Engineer: The target is a DUF1851 domain-containing protein from Micrococcaceae.

Target sequence: MKLKPTSTLPESRPYASELLGHGLDAWAGATLRRGLLRIHNDETGPAATEELADAFGEDSEGLTVFATDWLARHYAAGVTPEGPVVVRADISTGELDAITTAGEFITLITSDRKAEDFFNPDQFKTFCRNNRLLGLNFDDCASYKQPPFLGGDPSVNNMELTDVSVHWALFGQMYQQVKDLPPGTPISEINAD

Starting minibinder: MLFILFEEPDDKALKLILKIDKLFDRFNGRSISSISRDGDDYTIHSEIVSSGGRLYELRIYINKDGIIFRKEIELLKKSS

Predicted complex (target, then binder):
């Protein structure tokens, strides 16, 4: 389904407008599809950008967070010689991946009739049903009890309703404990001096 | 900050309390209510206030090596 605003934070002003070619200005502070995705404003965007930087450090240099989905994945604009790109940051998995150009992403979320499919809509529906929710507030997310980067099950059964900022702060710290270890290192071999 | 312990913490538990306290430097209004041990693991039970002003009950699960590996969280009250 095409994404549509279902609510908007009051007095929202655009954030990252030049990087996005002004393509999301009308959606500043909007919650889309009852919380599947939300678009930052000039107050929430700087906070989310700081969350990304605190968790990923130098790997996130130059990234500006403009959107966040129901799994608390941050979508950030970065500049390359070929133009702005979108990086998806998932602190639950430790993944920080360039996924599209900024233009392609904006076209996807504003115009594509299948835009919802990009954001795991069946899991979102199941999460909301299991938690007796109609949707998510702007600052809410589904958050794993045990993150996948520590072997947690990536299913709805391992999720709980959480504040996005709490999710990023806590999982950011948990990620920093293990980020430099070889993949598959058992938890028992990790020393948190 | 005020916390109540049912068991006397050893040196490792005290280091974990300090680590958790430092972790939430960005949040206002936090307290550790208890620390307990289940086998080789520790559980820290606390209350935190998010940057948006909402009060949460937070349980943090820590293994014998001091690694946080699980959390459970519940919204206690929305700020008005």
């Amino acid at each position: 389904m095409k994404l549509k605003p279902t609510s908007t934070l009051p007095e929202s002003r655009p954030y990252a407008s030049e990087l996005l070619g002004h393509g999301l200005d009308a959606w500043a502070g909007a919650t889309l599809r009852r919380g599947l995705l939300r678009i930052h404003n000039d107050e929430t965007g700087p906070a989310a950008t700081e969350e990304l930087a605190d968790a990923f450090g130098e790997d996130s240099e130059g990234l500006t967070v403009f959107a966040t989905d129901w799994l608390a994945r941050h979508y950030a604009a970065g500049v390359t010689p070929e133009g702005p790109v979108v990086v998806r940051a998932d602190i639950s998995t430790g993944e920080l991946d360039a996924i599209t150009t900024a233009g392609e992403f904006i076209t996807l979320i504003t115009s594509d009739r299948k835009a919802e499919d990009f954001f795991n809509p069946d899991q979102f529906k199941t999460f909301c049903r299991n938690n007796r929710l109609l949707g998510l507030n702007f600052d809410d997310c589904a958050s794993y009890k045990q993150p996948p980067f520590l072997g947690g099950d990536p299913s709805v059964n391992n999720m709980e309703l959480t504040d996005v900022s709490v999710h990023w702060a806590l999982f950011g710290q948990m990620y920093q404990q293990v980020k430099d270890l070889p993949p598959g290192t058992p938890i028992s071999e990790i020393n948190a001096d | 900050m005020l916390f109540i312990l049912f068991e006397e913490p050893d040196d490792k538990a005290l280091k974990l309390i300090l680590k958790i306290d430092k972790l939430f430097d960005r949040f206002n209004g936090r307290s550790i209510s208890s620390i307990s041990r289940d086998g080789d693991d520790y559980t820290i039970h606390s209350e935190i206030v998010s940057s948006g002003g909402r009060l949460y009950e937070l349980r943090i699960y820590i293994n014998k090596d001091g690694i946080i590996f699980r959390k459970e969280i519940e919204l206690l009250k929305k700020s008005s």

Analyst: All structures and binding effects here are computed rather than measured, and may be mistaken.

Engineer: Binder L23, in the first helix, packs against target A169, L170 and Q173. Does L23R disrupt association?

Analyst: Yes, predicted association is disrupted. Arginine keeps only Q173, and its charge probably suits the nonpolar A169 and L170 poorly. The starting design remains the template.

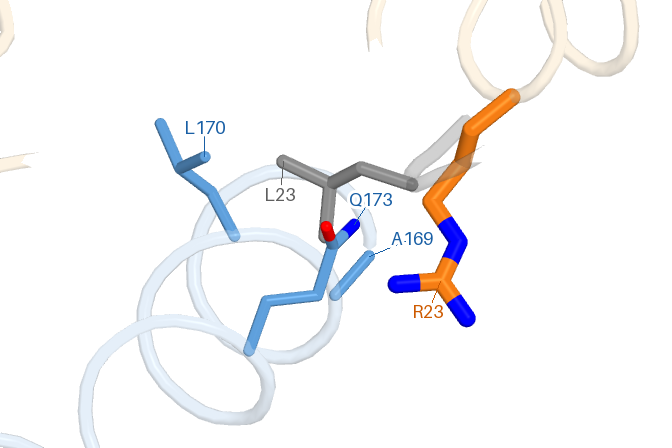
L23R beside target A169, L170 and Q173, with the old side chain gray, the new orange and target residues blue. Throughout, dashed lines are the polar contacts of just the one model drawn; some don't hold up in repeat predictions, and the text doesn't count them.

Engineer: Binder S50, in strand 3, rests against target D163. How does predicted affinity change with S50D?

Analyst: It falls. The two aspartates probably repel, and binder I48 and Y56 lose their packing on the target too.

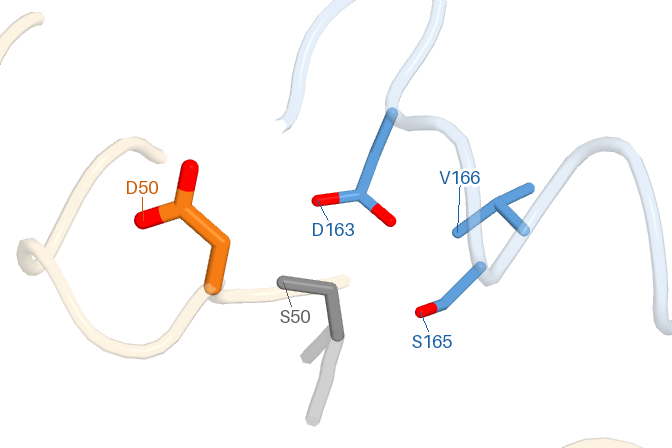
S50D with target D163, S165 and V166.

Engineer: Binder loop residue R26 forms a salt bridge with target D54. K71, in strand 5, bridges to target E160, hydrogen-bonds with S143, Y144 and K145, and packs against L170 and F171. Is R26P/K71R favourable or unfavourable?

Analyst: Strongly unfavourable in the prediction, which yields no reliable complex. Proline cannot form a salt bridge, and arginine may fit lysine's site badly, but their effects cannot be separated.

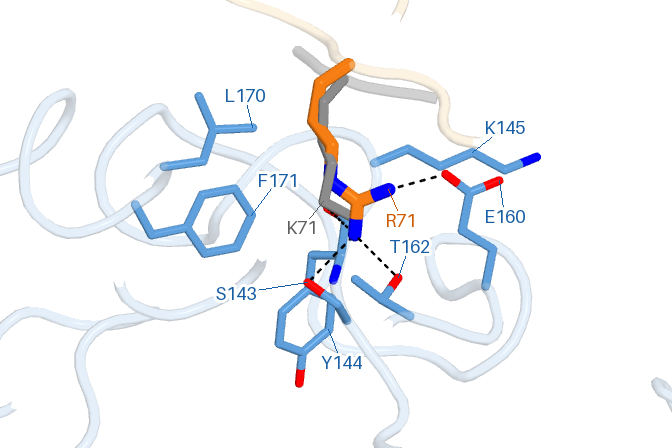
K71R with target S143, Y144, K145 and E160.

Engineer: Binder I73, also in strand 5, packs against target E160, T162 and V166, and its backbone bonds to E160. Does K71S/I73T disrupt association?

Analyst: Yes, modelled association weakens. Serine retains only the backbone bond to target K145, while threonine gains a hydrogen bond to T162 but packs less. Losing lysine's network is a plausible cause, though neither mutation is isolated.

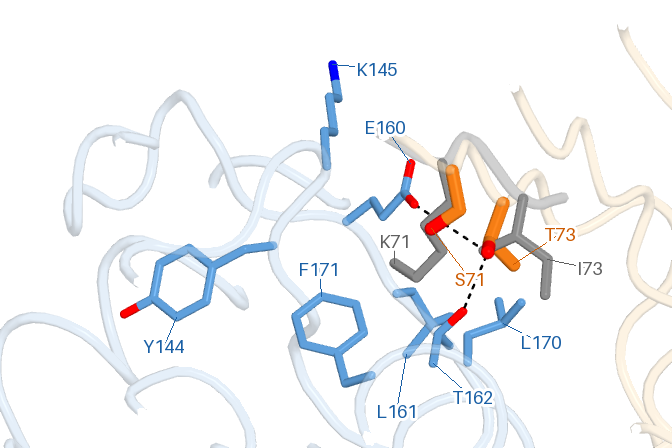
K71S/I73T with target K145, E160 and T162.

Engineer: What happens to predicted affinity with K71D alone, reversing the charge facing target E160?

Analyst: It falls. Aspartate touches target L170, but loses the hydrogen bonds and puts a negative charge near E160. This site seems to need lysine's reach and positive tip.

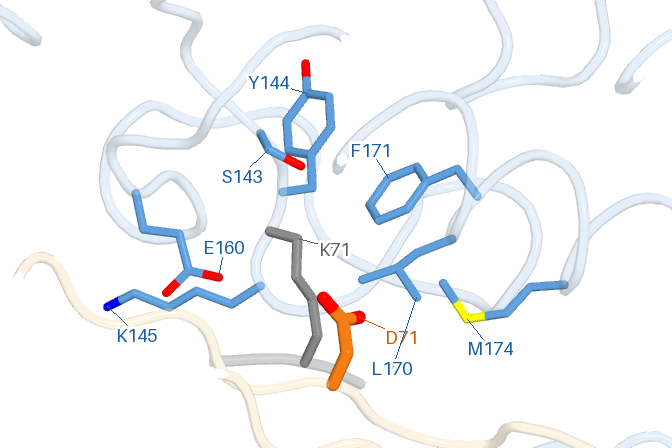
K71D with target S143, K145, E160 and L170.

Engineer: In binder strand 4, R54 forms salt bridges with target D140 and D163, and L58 grazes L170. Is R54A/L58F favourable or unfavourable?

Analyst: Unfavourable, by prediction. Phenylalanine packs against target V166, but alanine makes no lasting contact. The lost bridges may outweigh the new packing, though the mutations come only as a pair.

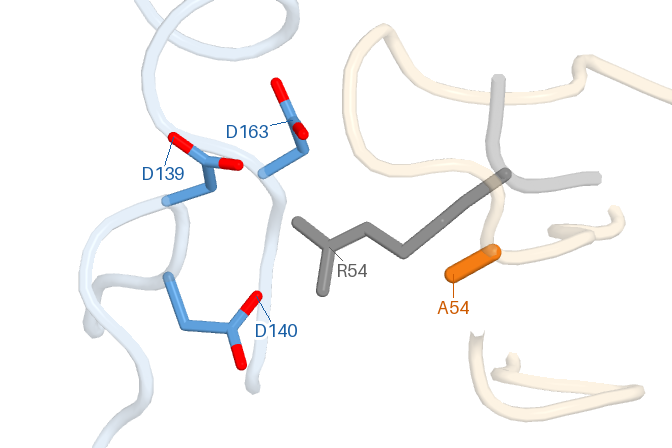
R54A with target D139, D140 and D163.

Engineer: Binder N63, in strand 4, only brushes target I187. Does N63D disrupt association?

Analyst: No, predicted association is essentially unaffected. Aspartate makes no steady contact, and there was probably little to lose. The template stays.

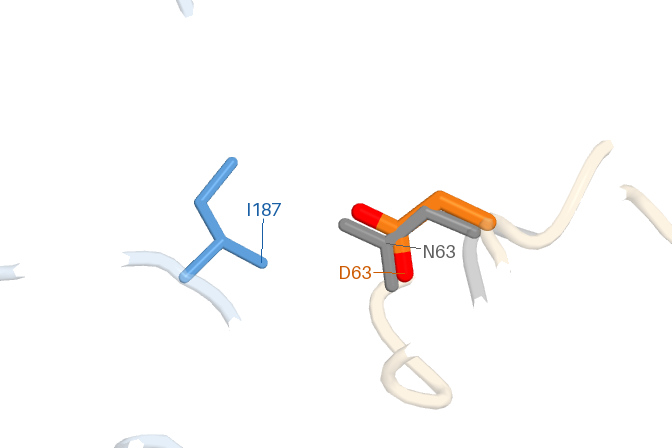
N63D beside target I187.

Engineer: Binder E72, in strand 5, lightly touches target K145 and E160. Describe the change in predicted affinity from E72K.

Analyst: It holds about steady, so the mutation is not kept. Lysine just grazes target E160, suggesting that charge matters little at this peripheral position.

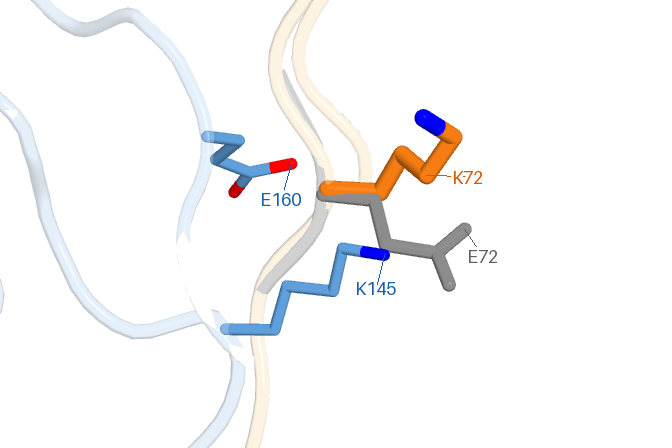
E72K with target K145 and E160.

Engineer: Back at binder N63, beside target I187, is N63M favourable or unfavourable?

Analyst: Favourable in the prediction. Methionine packs against target I187 and I190. Its longer, nonpolar side chain probably reaches a hydrophobic patch that asparagine and aspartate cannot use. This mutant becomes the template.

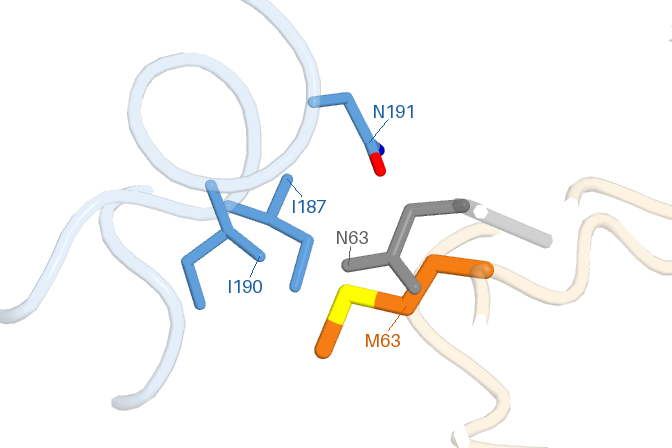
N63M with target I187, I190 and N191.

Engineer: In this template, binder I73 packs against target E160 and T162 and keeps its backbone bond. Does I73H disrupt association?

Analyst: Yes, severely, according to the prediction. Histidine keeps those contacts and adds target V166, while binder Y56 loses its packing on D163. The ring may be too bulky, but the contacts hardly explain so large a drop.

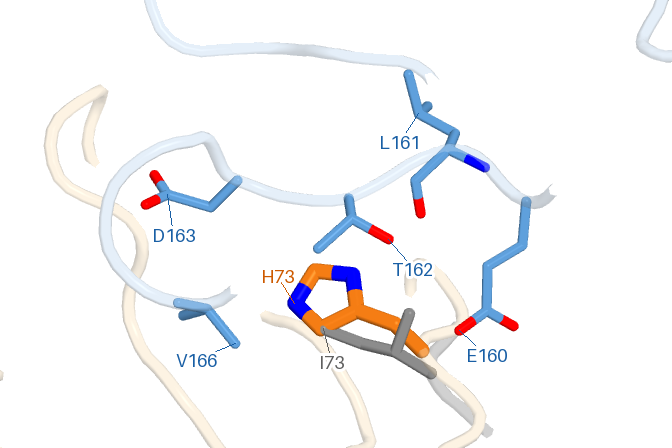
I73H with target E160, T162 and V166.

Engineer: Binder F24, in the first helix, lies against target V166, A169 and L170, and L58 now packs against L170. How does predicted affinity respond to F24Q/L58A?

Analyst: It falls sharply. Neither replacement holds a contact, and binder I60 also leaves target L170. Together they probably strip the hydrophobic cover from this target helix.

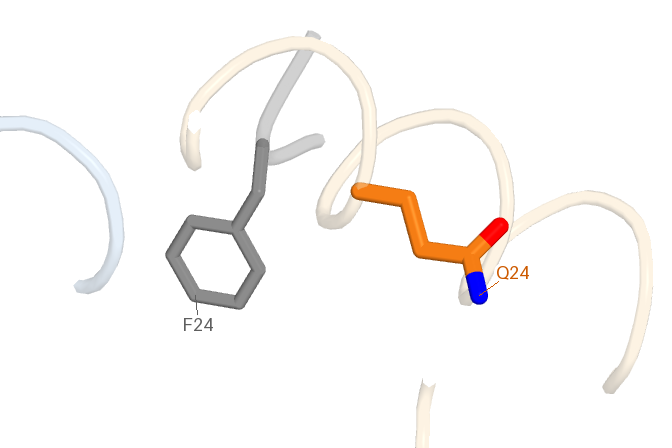
F24Q, with the earlier binder laid onto the mutant's pose.

Engineer: Binder Y56, in strand 4, hydrogen-bonds to target D140 and packs against D163. K71 has its earlier network plus a bond to target T162. Is Y56E/K71H favourable or unfavourable?

Analyst: Highly unfavourable, as modelled, and no dependable binding arrangement emerges. Glutamate would face two target aspartates, and histidine is shorter than lysine and mostly uncharged. Either could be responsible.

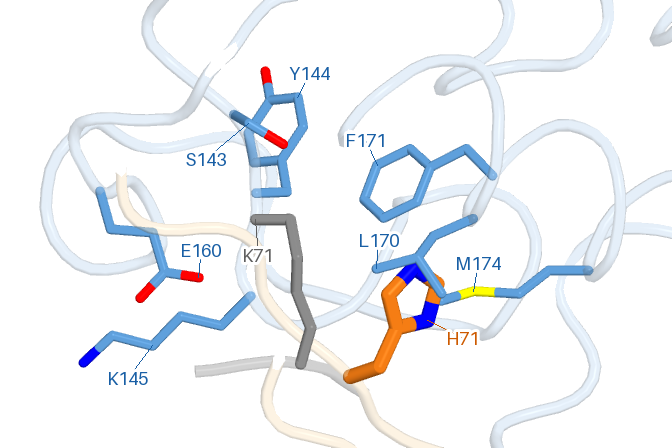
K71H laid onto the earlier design's pose, with target S143, K145 and E160.

Engineer: Binder F69, in strand 5, packs against target I187. Does F69L disrupt association?

Analyst: Yes, predicted association suffers greatly. Leucine merely skims target Q146, P147, L150, M174 and I187, and binder I67 and R70 lose contacts. A large aromatic ring may help seat this strand.

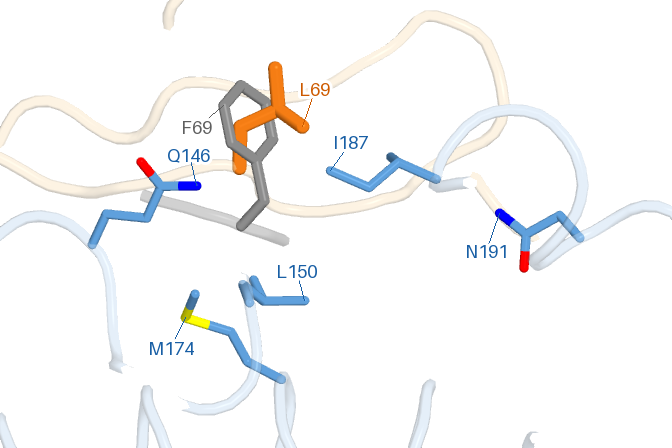
F69L with target Q146, L150, M174 and I187.

Engineer: With binder F69 against target I187, and I73 against E160 and T162, what does F69Y/I73T do to predicted affinity?

Analyst: It rises. Tyrosine stays aromatic, though it leaves target I187 and only brushes its neighbours. Threonine keeps its packing and adds hydrogen bonds to target E160, T162 and the L161 backbone. Its small, branched, polar side chain plausibly suits that site, but neither mutation can be credited alone. Both join N63M in the template.

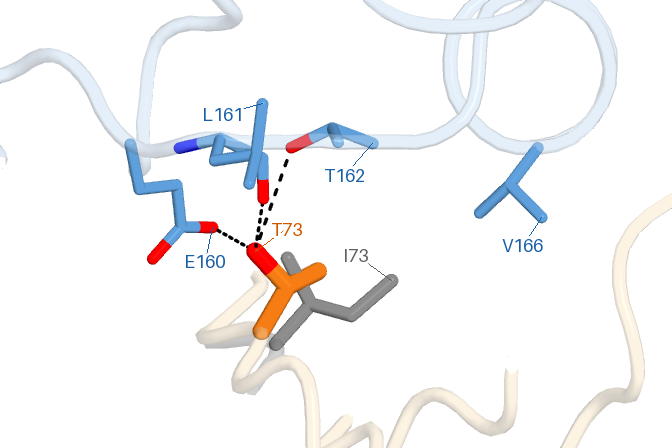
I73T with target E160, L161 and T162.

Engineer: Binder I68, in strand 5, packs against target M174, and its backbone bonds to Q177. Is I68V favourable or unfavourable?

Analyst: Strongly unfavourable, by prediction. Valine still touches target M174, but the Q177 bond disappears and binder F24 loses V166, A169 and L170. Removing one methyl group may shift how the binder sits.

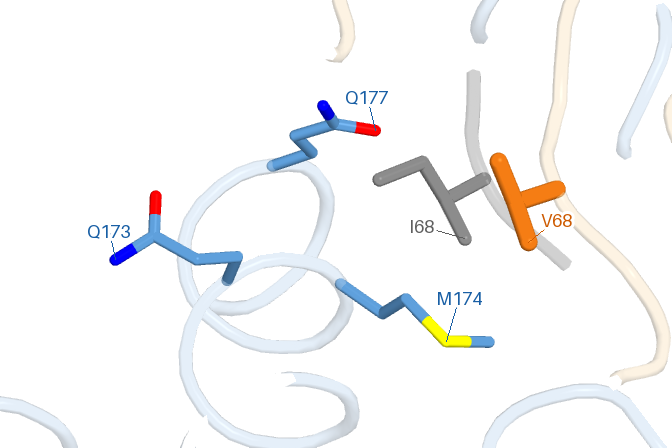
I68V with target Q173, M174 and Q177.

Engineer: Binder D11, in the first helix, has no steady target contact, and loop residue S51 hydrogen-bonds to target D139. Does D11P/S51R disrupt association?

Analyst: Yes, predicted association declines. Arginine loses that bond and only grazes target D139 and D163. Proline makes no contact but might disturb the helix, so the cause is uncertain.

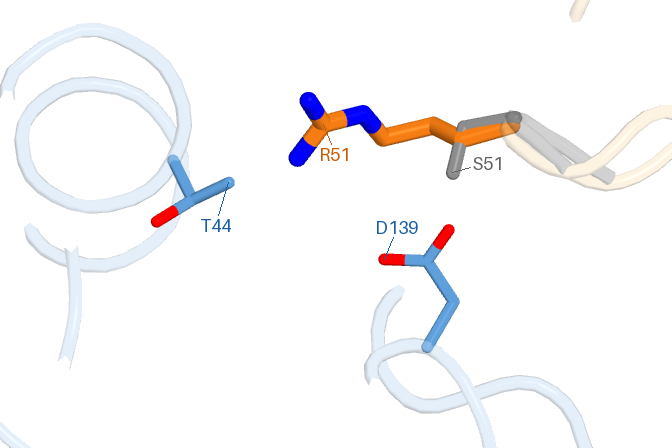
S51R with target T44 and D139.

Engineer: Which design comes out best?

Analyst: N63M/F69Y/I73T, which has a confidently modelled interface and is predicted to bind far better than the start.

Final sequence: MLFILFEEPDDKALKLILKIDKLFDRFNGRSISSISRDGDDYTIHSEIVSSGGRLYELRIYIMKDGIIYRKETELLKKSS

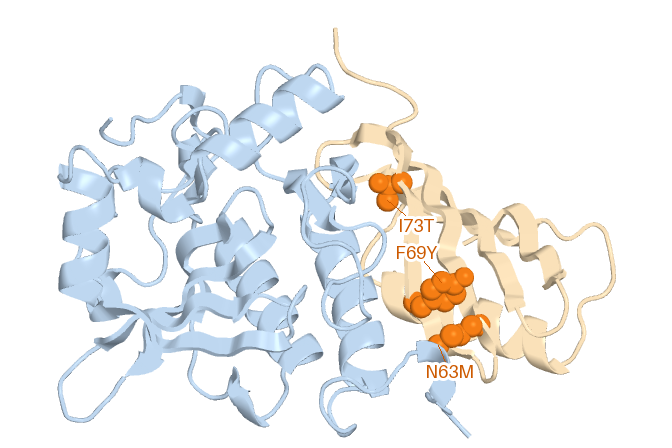
The final complex, with the target pale blue, the binder pale orange and side chains differing from the start as orange spheres.

Engineer: What does this target want from a binder?

Analyst: The predictions favour hydrophobic cover over target V166, A169, L170 and M174, supplied by binder L23, F24, L58 and I68, plus methionine at 63 reaching target I187. They favour lysine at binder 71, whose tip pairs with target E160 while its chain packs against L170 and F171. An aromatic residue at 69 and threonine at 73 work well together. Binder R26 and R54 supply salt bridges to target D54 and D140, and S51 and Y56 add hydrogen bonds, though these four were changed only in pairs.

The predictions argue against acidic residues facing target D163 or E160, charged or polar replacements over the hydrophobic patch, histidine at binder 73, and smaller side chains at 68 or 69.